Designing a minibinder against a SAP domain-containing protein

The chosen site on this SAP domain-containing protein poses a problem of mixed chemistry. Its helices present aliphatic and aromatic side chains, while charged groups lie among them and on neighbouring strands and loops. A binder has to cover the nonpolar surface without crowding it or stranding polar groups away from water.

Target sequence: MPLYSKKEILNLKLNSIKSKELRVLAKNLGISPKGSAAEIIKRILEMKPQSPENIVDAYIKSIFLQSIQERKELISDDDLKNELSKVKSFSWGTKQGELDQKIQKDFVRIYCHYDDLVSHVEATLFKDVTNYVICSWYNYWTTVYIEEHIGMHPKVIPTIKNIKGIDIFFDGQPFDLKISYVPRNYNIDEAVKNPLNLAVWMYENQGAERFGADNRLFFILLDKDNTNKSWELKRDFDLIFSKIDSFFSKEKVSDSGEIVFSYKGKSYTAITKVLLITK

Starting design, a minibinder of 92 residues: GMTLEDAKVIIMLARIGFARGSEGPLMNAREVIRLLESILRNSGDLSPRMRRFLEDLIQELKRLADETDDDDDNIPDAQKIIRRFLFEFLRQ

Structure prediction before any mutation:
């Protein structure tokens, strides 16, 4: 079933906490901090009659807020926004392997003489690799900043360390979070008209390495007038935060949000919510 | 100059260093060390600058690994180290 029980949710939340922090939580709860993380988690799950859900949530939130303060000490909000504004082009998309394909197409398949290959690699490839790293950097820090905002929302409990297929707990339930664009081969008008169909398509078109049937929140960025500039929207944080806050205030998680999709001949069910953020 | 093998290493390190959730491989310090040591043993076409870079990165990751009780707890710190090294390499 796509909806998780309260015990399952608590277990997932505890597994998102690093061992050192879990031991501190255990001490605060009056639980032995001895042994493995798994043993500590089991003791917390067996607490009766009062479940510590509110204490665990508050603790996770406090750890998350601490990480935000550490980031602000490293680079302030305004300085981060200013650094992100310096990016003028975004030629390397969200698809893994685009630079690999360019290397094959523009270098490996073109030059059959070693000295020609080496000369062209030395002359131009460094710039392409540098641009790829810059685009990766842009995507990383915009996502970090957006996820800081999401994780501070009253309806959200963030994860601290990575759990497979779970980025946040929204309205109590675990969700994978996708902040992305409309895929290049997907019809823009259809994405705008029927964003749930886009979400189903995105589930069904995952690569085998990345396949998941987790519940998902999709935040899809689209510049309707110039789709090639949709990447610029990812740094329009005033727009993004306004849209996300409105979305979280209105949306409720229930089994009525279930969709069905097919992958390699098998049927899956997931709770899915889509926010199309357009300009 | 940059070799083709140098470029492949930079791309791989960017994927690891900027991975989040399902976007790219999440690797702890020991896993990254094993990968980099394999590259140093098996690649004949790395530039001398890239070899030194990888050796220095491995040493820093070893310090992180030695300080960590549960290996997967250091994934974010390993990523921070990789990102710092990567940008320093690209800046010359």
């Amino acid at each position: 079933m796509p909806l998780y029980s309260k015990k399952e949710i608590l277990n997932l939340k505890l597994n998102s906490i690093k061992s050192k922090e879990l031991r501190v939580l255990a001490k605060n709860l009056g639980i032995s901090p001895k042994g493995s993380a798994a043993e500590i988690i089991k003791r917390i799950l067996e607490m009766k009659p009062q479940s510590p859900e509110n204490i665990v949530d508050a603790y996770i939130k406090s750890i998350f807020l601490q990480s935000i303060q550490e980031r602000k000490e490293l680079i302030s909000d305004d300085d981060l926004k200013n650094e992100l504004s310096k990016v003028k082009s975004f030629s390397w998309g969200t698809k893994q392997g685009e630079l690999d394909q360019k290397i094959q197409k523009d270098f490996v398949r073109i030059y059959c003489h070693y000295d020609d290959l080496v000369s062209h690699v030395e002359a131009t490839l460094f710039k392409d690799v540098t641009n790829y790293v810059i685009c990766s950097w842009y995507n990383y820090w915009t996502t970090v900043y957006i996820e800081e905002h999401i994780g501070m929302h009253p309806k959200v409990i963030p994860t601290i360390k990575n759990i497979k297929g779970i980025d946040i707990f929204f309205d109590g339930q675990p969700f994978d979070l996708k902040i992305s664009y409309v895929p290049r081969n997907y019809n823009i008008d259809e994405a705008v008209k029927n964003p749930l169909n886009l979400a189903v398509w995105m589930y069904e078109n995952q690569g085998a390495e990345r396949f998941g049937a987790d519940n998902r929140l999709f935040f899809i960025l689209l510049d309707k007038d110039n789709t090639n500039k949709s990447w610029e929207l990812k740094r329009d944080f005033d727009l993004i935060f306004s849209k996300i806050d409105s979305f979280f205030s209105k949306e409720k998680v229930s089994d009525s949000g279930e969709i069905v999709f097919s992958y390699k001949g098998k049927s899956y069910t997931a709770i899915t919510k889509v926010l199309l953020i357009t300009k | 100059g940059m070799t083709l093998e140098d470029a492949k290493v930079i791309i791989m390190l960017a994927r690891i260093g900027f991975a989040r959730g399902s976007e790219g491989p999440l690797m702890n310090a020991r896993e990254v060390i094993r990968l980099l040591e394999s590259i140093l043993r098996n690649s004949g076409d790395l530039s001398p600058r890239m070899r030194r870079f990888l050796e220095d990165l491995i040493q820093e990751l070893k310090r992180l690994a030695d300080e960590t009780d549960d290996d997967d707890d250091n994934i974010p710190d390993a990523q921070k180290i990789i990102r710092r090294f990567l940008f320093e390499f690209l800046r010359q």

All structures and binding effects described here are computed, and would need to be confirmed by experiment. Mutations are always in the binder, and each variant is made from, and compared with, the best design so far.

1. E23D shortens an acidic side chain in a binder loop, where the glutamate grazes target K178. The modelled interaction is essentially unchanged, and the starting design stays in place. The aspartate makes only glancing contact with target K178 and R210. Both side chains offer a negative charge near these basic residues, so the difference in reach probably matters little.

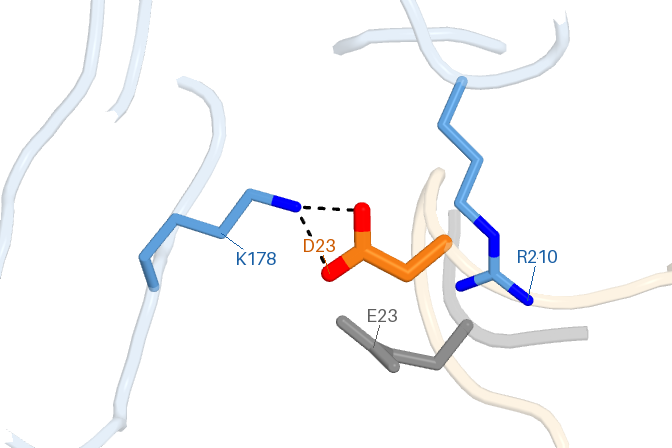
Binder mutation E23D near target K178 and R210, with the old side chain in gray, the new one in orange and target residues in blue. Each close-up shows one of several predicted models, with close polar atoms joined by dashes; some don't hold up in repeat predictions, and the text doesn't count them.

2. L4K+L26K replaces two leucines with lysines. Binder L4, in helix 1, brushes target I103, V108, V121 and L125, while binder L26, in a loop, rests against target N162. The pair is predicted to destabilize the complex severely and is dropped. No reliable binding arrangement emerges. A charge beside the aliphatic patch at position 4 could be costly, but the effects of the two lysines cannot be separated.

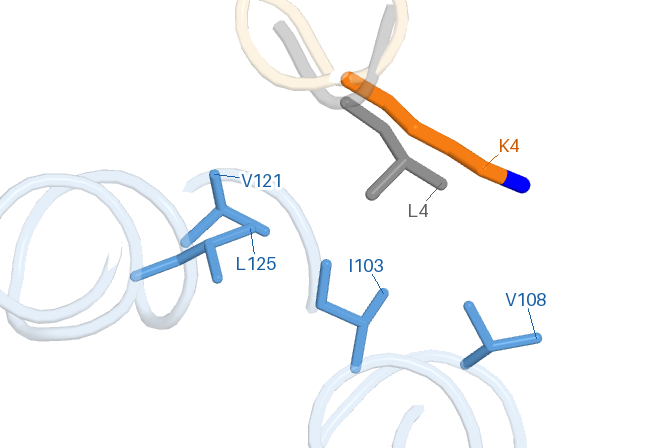
The L4K mutation with target I103, V108, V121 and L125.

3. E23S+R83F removes the acid near target K178 and changes binder R83, in helix 4, which lies against target Y140 and hydrogen bonds to it. Predicted binding falls sharply, so neither mutation is kept. The model cannot place this binder with confidence. Phenylalanine lacks the donor groups for the bond to the tyrosine, a plausible cause, although the charge lost at position 23 may contribute.

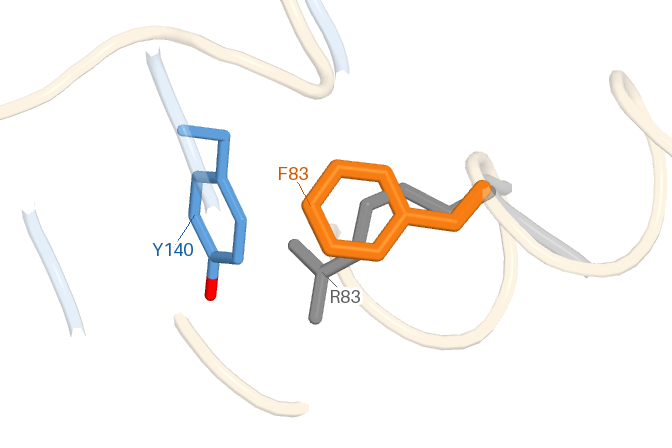
The R83F mutation beside target Y140.

4. F18Q+L86I alters both helix 1 and helix 4. Binder F18 sits against target S136, W137 and Y140, whereas binder L86 has no lasting contact with the target. The modelled interaction gets much weaker, and the variant is set aside with its position on the target uncertain. Glutamine seems a poor substitute for a ring among aromatic neighbours, but the branched isoleucine might also disturb the binder's own helix.

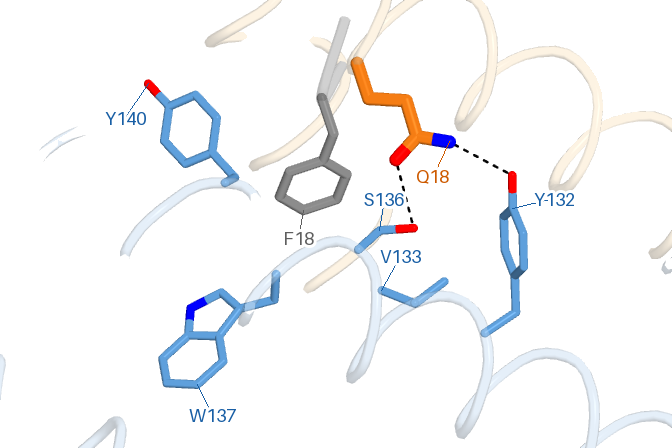
The F18Q mutation with target Y132, V133, S136, W137 and Y140.

5. L4F+R83K enlarges the binder leucine that skirts target I103, V108, V121 and L125, and swaps the arginine bonded to target Y140 for another base. Together they are predicted to diminish binding greatly, and both are discarded. There is no dependable model of the new contacts. Lysine keeps the charge but lacks arginine's flat guanidinium group, and phenylalanine may be too bulky at position 4; either could be responsible.

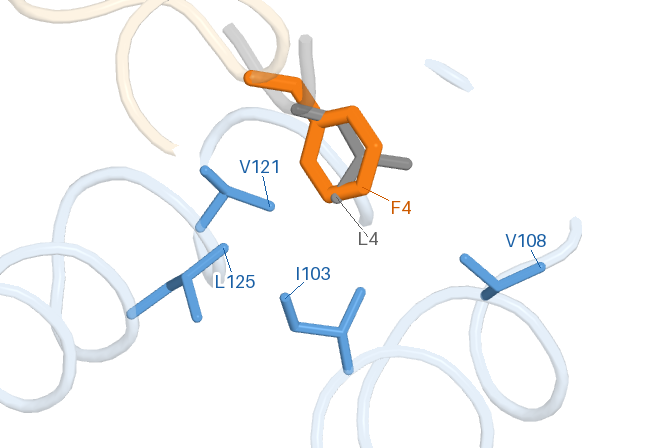
The L4F mutation among target I103, V108, V121 and L125.

6. L90K puts a charge near the end of binder helix 4, where the leucine lies against target F126 and V133. This single mutation is predicted to destabilize the complex strongly and is not retained. The binder no longer has a well-defined placement. The likely reason is that lysine gives up a nonpolar fit and brings an ammonium group to a surface that cannot compensate it for lost water.

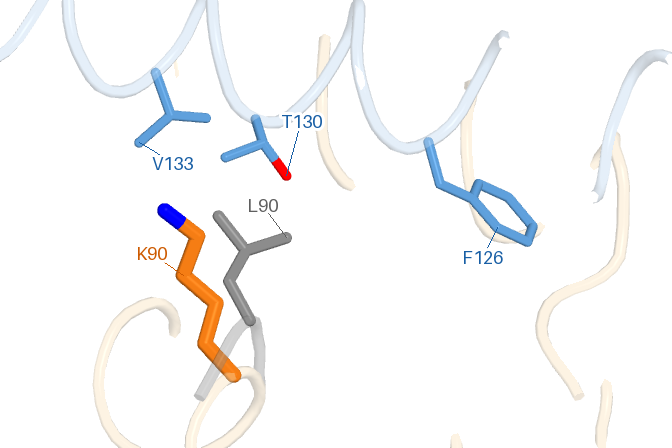
The L90K mutation with target F126, T130 and V133.

7. R15Y exchanges a flexible, basic side chain in binder helix 1 for an aromatic one. The arginine leans on target Q96. The modelled interaction becomes far weaker, leaving the starting design as the best so far. With no trustworthy bound structure, the cause is uncertain, but a broad, rigid ring may fit badly where a slender chain can bend.

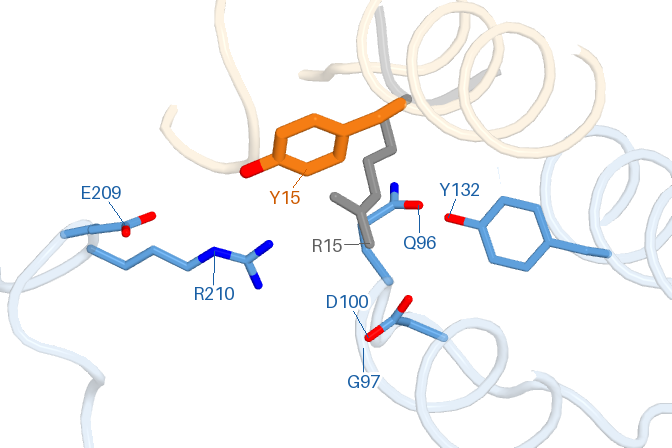
The R15Y mutation with target Q96, D100, Y132 and R210 among the surrounding residues.

8. P76D introduces an acid in binder helix 4, at a proline that has no persistent contact with the target. The mutation is predicted to stabilize the complex, and this variant becomes the best design so far. The aspartate forms a salt bridge with target K18, and the backbone of binder D73 gains a hydrogen bond to the same lysine. The benefit probably comes from adding a complementary charge without sacrificing an existing contact, though removing proline may also let the backbone adjust.

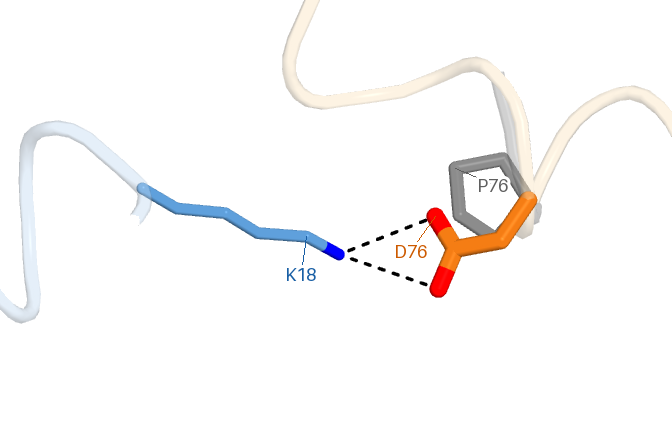
The P76D mutation beside target K18.

9. L4G+F18D is made in the design that now carries P76D. It removes the binder side chain that lightly meets target I103, V121 and L125, and puts an acid in place of the ring against target S136, W137 and Y140. A large loss of binding is predicted, and the pair is rejected. The complex cannot be modelled with confidence. Aspartate is presumably ill suited to the aromatic patch, and glycine may loosen helix 1 as well.

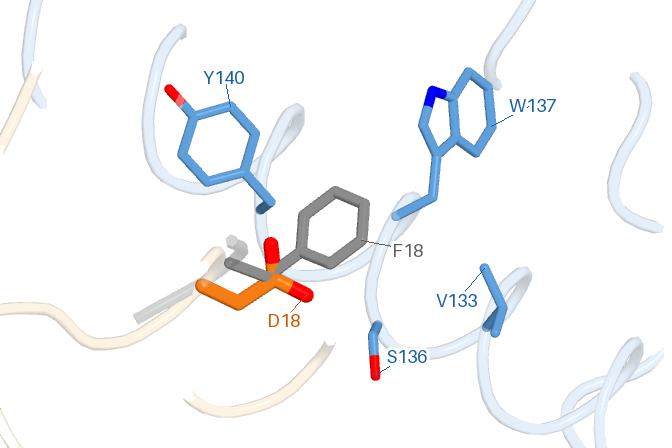
The F18D mutation with target V133, S136, W137 and Y140.

10. L4R changes only the binder leucine at the fringe of target I103, V121 and L125. The modelled interaction gets weaker, so the leucine stays. Arginine still grazes target I103 and L125 but not V121, and binder I11 picks up contact with target V129. Even a lightly engaged position seems to prefer a nonpolar side chain when its neighbours are aliphatic. This fits the earlier result with lysine, without showing how much of that larger loss arose here.

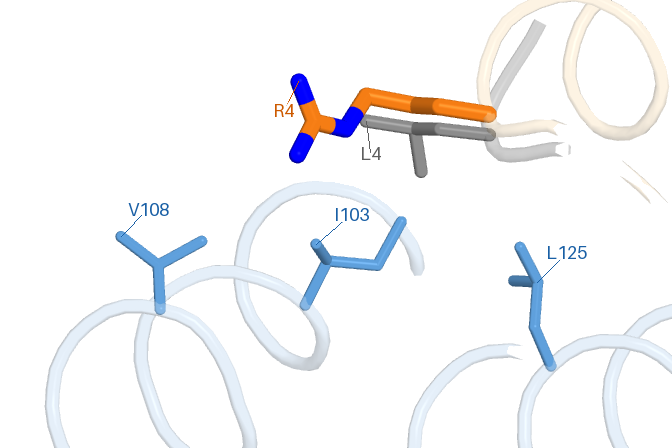
The L4R mutation with target I103, V108 and L125.

11. A7K lengthens a small side chain in binder helix 1 that sits against target L125. It is predicted to diminish binding drastically and is not adopted. No convincing bound arrangement is found. Contact through a side chain as short as alanine suggests that the helices approach closely here, leaving little room for lysine and no good setting for its charge.

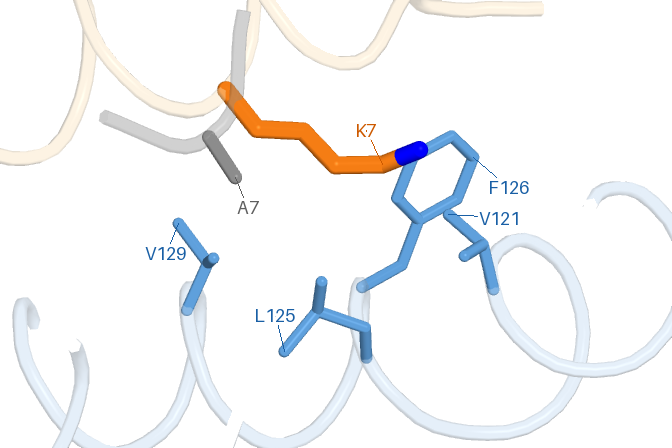
The A7K mutation with target V121, L125, F126 and V129.

12. F18S, on its own, replaces the binder ring that meets target S136, W137 and Y140 with a small polar group. The complex is predicted to be much less stable, and the phenylalanine is retained. Serine makes only faint contact with target S136 and Y140, and binder S22 loses its hydrogen bond to target K178. The ring therefore appears both to cover the aromatic patch and to help position the following loop. Its loss could also account for the results with glutamine and aspartate.

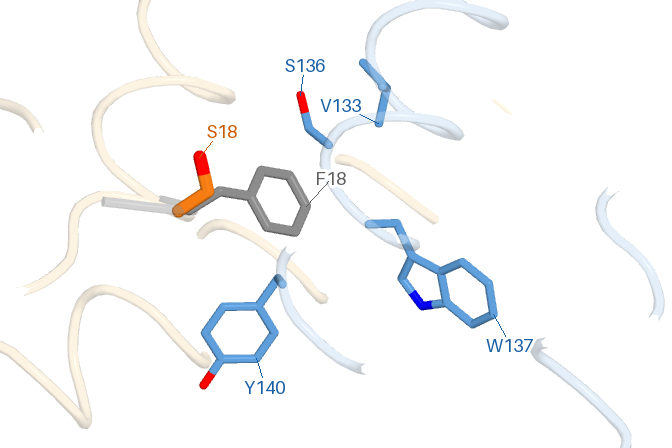
The F18S mutation with target V133, S136, W137 and Y140.

13. L26F enlarges the binder loop residue that rests against target N162. Predicted binding stays about the same, and the best design so far is unchanged. Phenylalanine meets the same asparagine and finds no further partner. There seems to be room for a ring here, but little nonpolar surface to reward it.

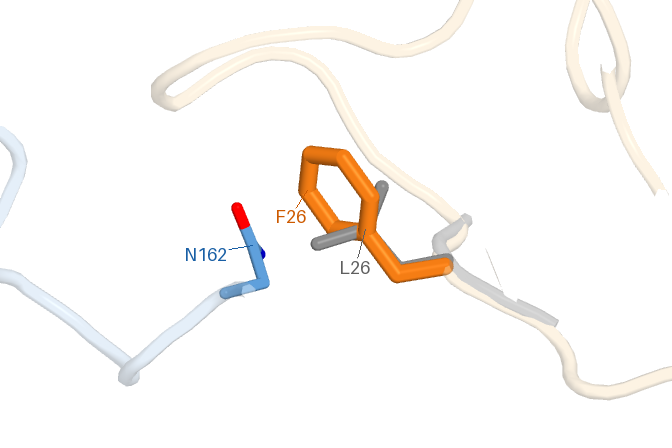
The L26F mutation beside target N162.

14. I10T+R15E makes two changes in binder helix 1, where I10 contacts target V129 and R15 now both touches and hydrogen bonds to target Q96. The modelled interaction holds roughly steady, and the pair is not taken forward. Threonine keeps the contact with target V129, while glutamate lies against target Q96 and hydrogen bonds to target Y132. Binder M2 and I11 also gain contact with target V129, and binder L4 with target V121. Gains and losses may cancel, but a positive charge at position 15 appears dispensable in this setting, which points to shape as the trouble with tyrosine.

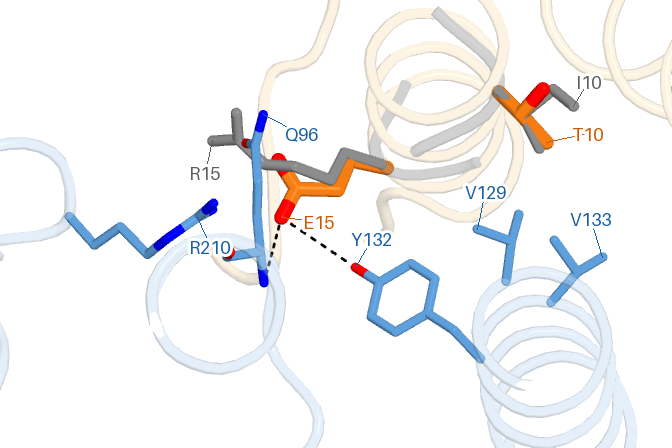
The R15E and I10T mutations with target Q96, V129, Y132, V133 and R210.

15. F87Y+L90D adds polar groups to binder helix 4, where F87 lies against target V133 and W137, and L90 against target F126 and V133. The combination is predicted to destabilize the complex greatly and is abandoned. The binder's placement becomes unreliable. Since lysine alone at position 90 gives a similar result, that site probably resists charge of either sign. The effect of the added hydroxyl at position 87 remains unknown.

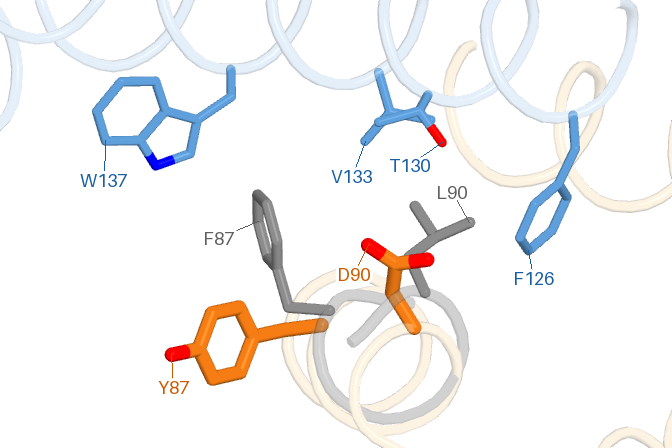
The L90D and F87Y mutations with target F126, T130, V133 and W137.

16. M2F+A7S changes the binder methionine that touches target F126 from the N-terminal loop, and the alanine against target L125. The pair is predicted to boost binding, making this the best design so far. The new ring spans target L125, F126 and V129, and serine preserves the contact with target L125. The backbone of binder G1 gains a hydrogen bond to target E122, while binder L4 settles against target V121 and binder L90 against target T130. Wider nonpolar coverage is a plausible explanation, with serine small enough to fit where lysine apparently does not, but neither mutation is tested alone.

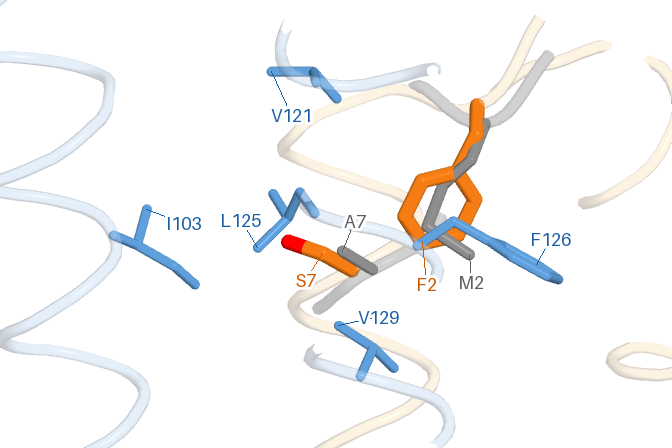
The M2F and A7S mutations with target I103, V121, L125, F126 and V129.

The best design overall carries M2F+A7S+P76D. Its interface is modelled with confidence, and its predicted binding is far stronger than that of the starting design.

Final sequence: GFTLEDSKVIIMLARIGFARGSEGPLMNAREVIRLLESILRNSGDLSPRMRRFLEDLIQELKRLADETDDDDDNIDDAQKIIRRFLFEFLRQ

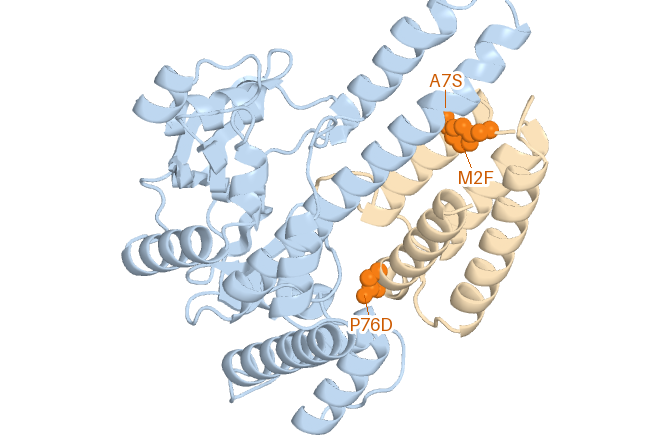
The whole final complex, with the target in pale blue, the binder in pale orange and the side chains that differ from the start as orange spheres.

Against this target, the predictions favor nonpolar coverage of the helical surface by binder helices 1 and 4. They favor a ring at binder position 18 against target W137 and Y140, and leucine at 90 against target F126 and V133. Binder position 4 does best with leucine among the residues tried, and position 7 with a small side chain, accompanied in the best design by phenylalanine at 2. Binder I11, A14 and F87 complete this surface, although their individual contributions are untested.

Around it, the predictions favor matched polar groups, most clearly an aspartate at binder position 76 facing target K18. The final model also pairs binder R20 with target E147, binder E23 with target K178 and binder D73 with target K161. Binder R83 is prudent to keep beside target Y140, though it is only ever changed alongside another residue. Binder positions 10, 23 and 26 accept the modest changes tried in the neutral variants, and position 15 appears to suit a flexible polar chain. The computed results argue against charges at binder positions 4, 7 and 90, a small or polar residue at 18, and tyrosine at 15.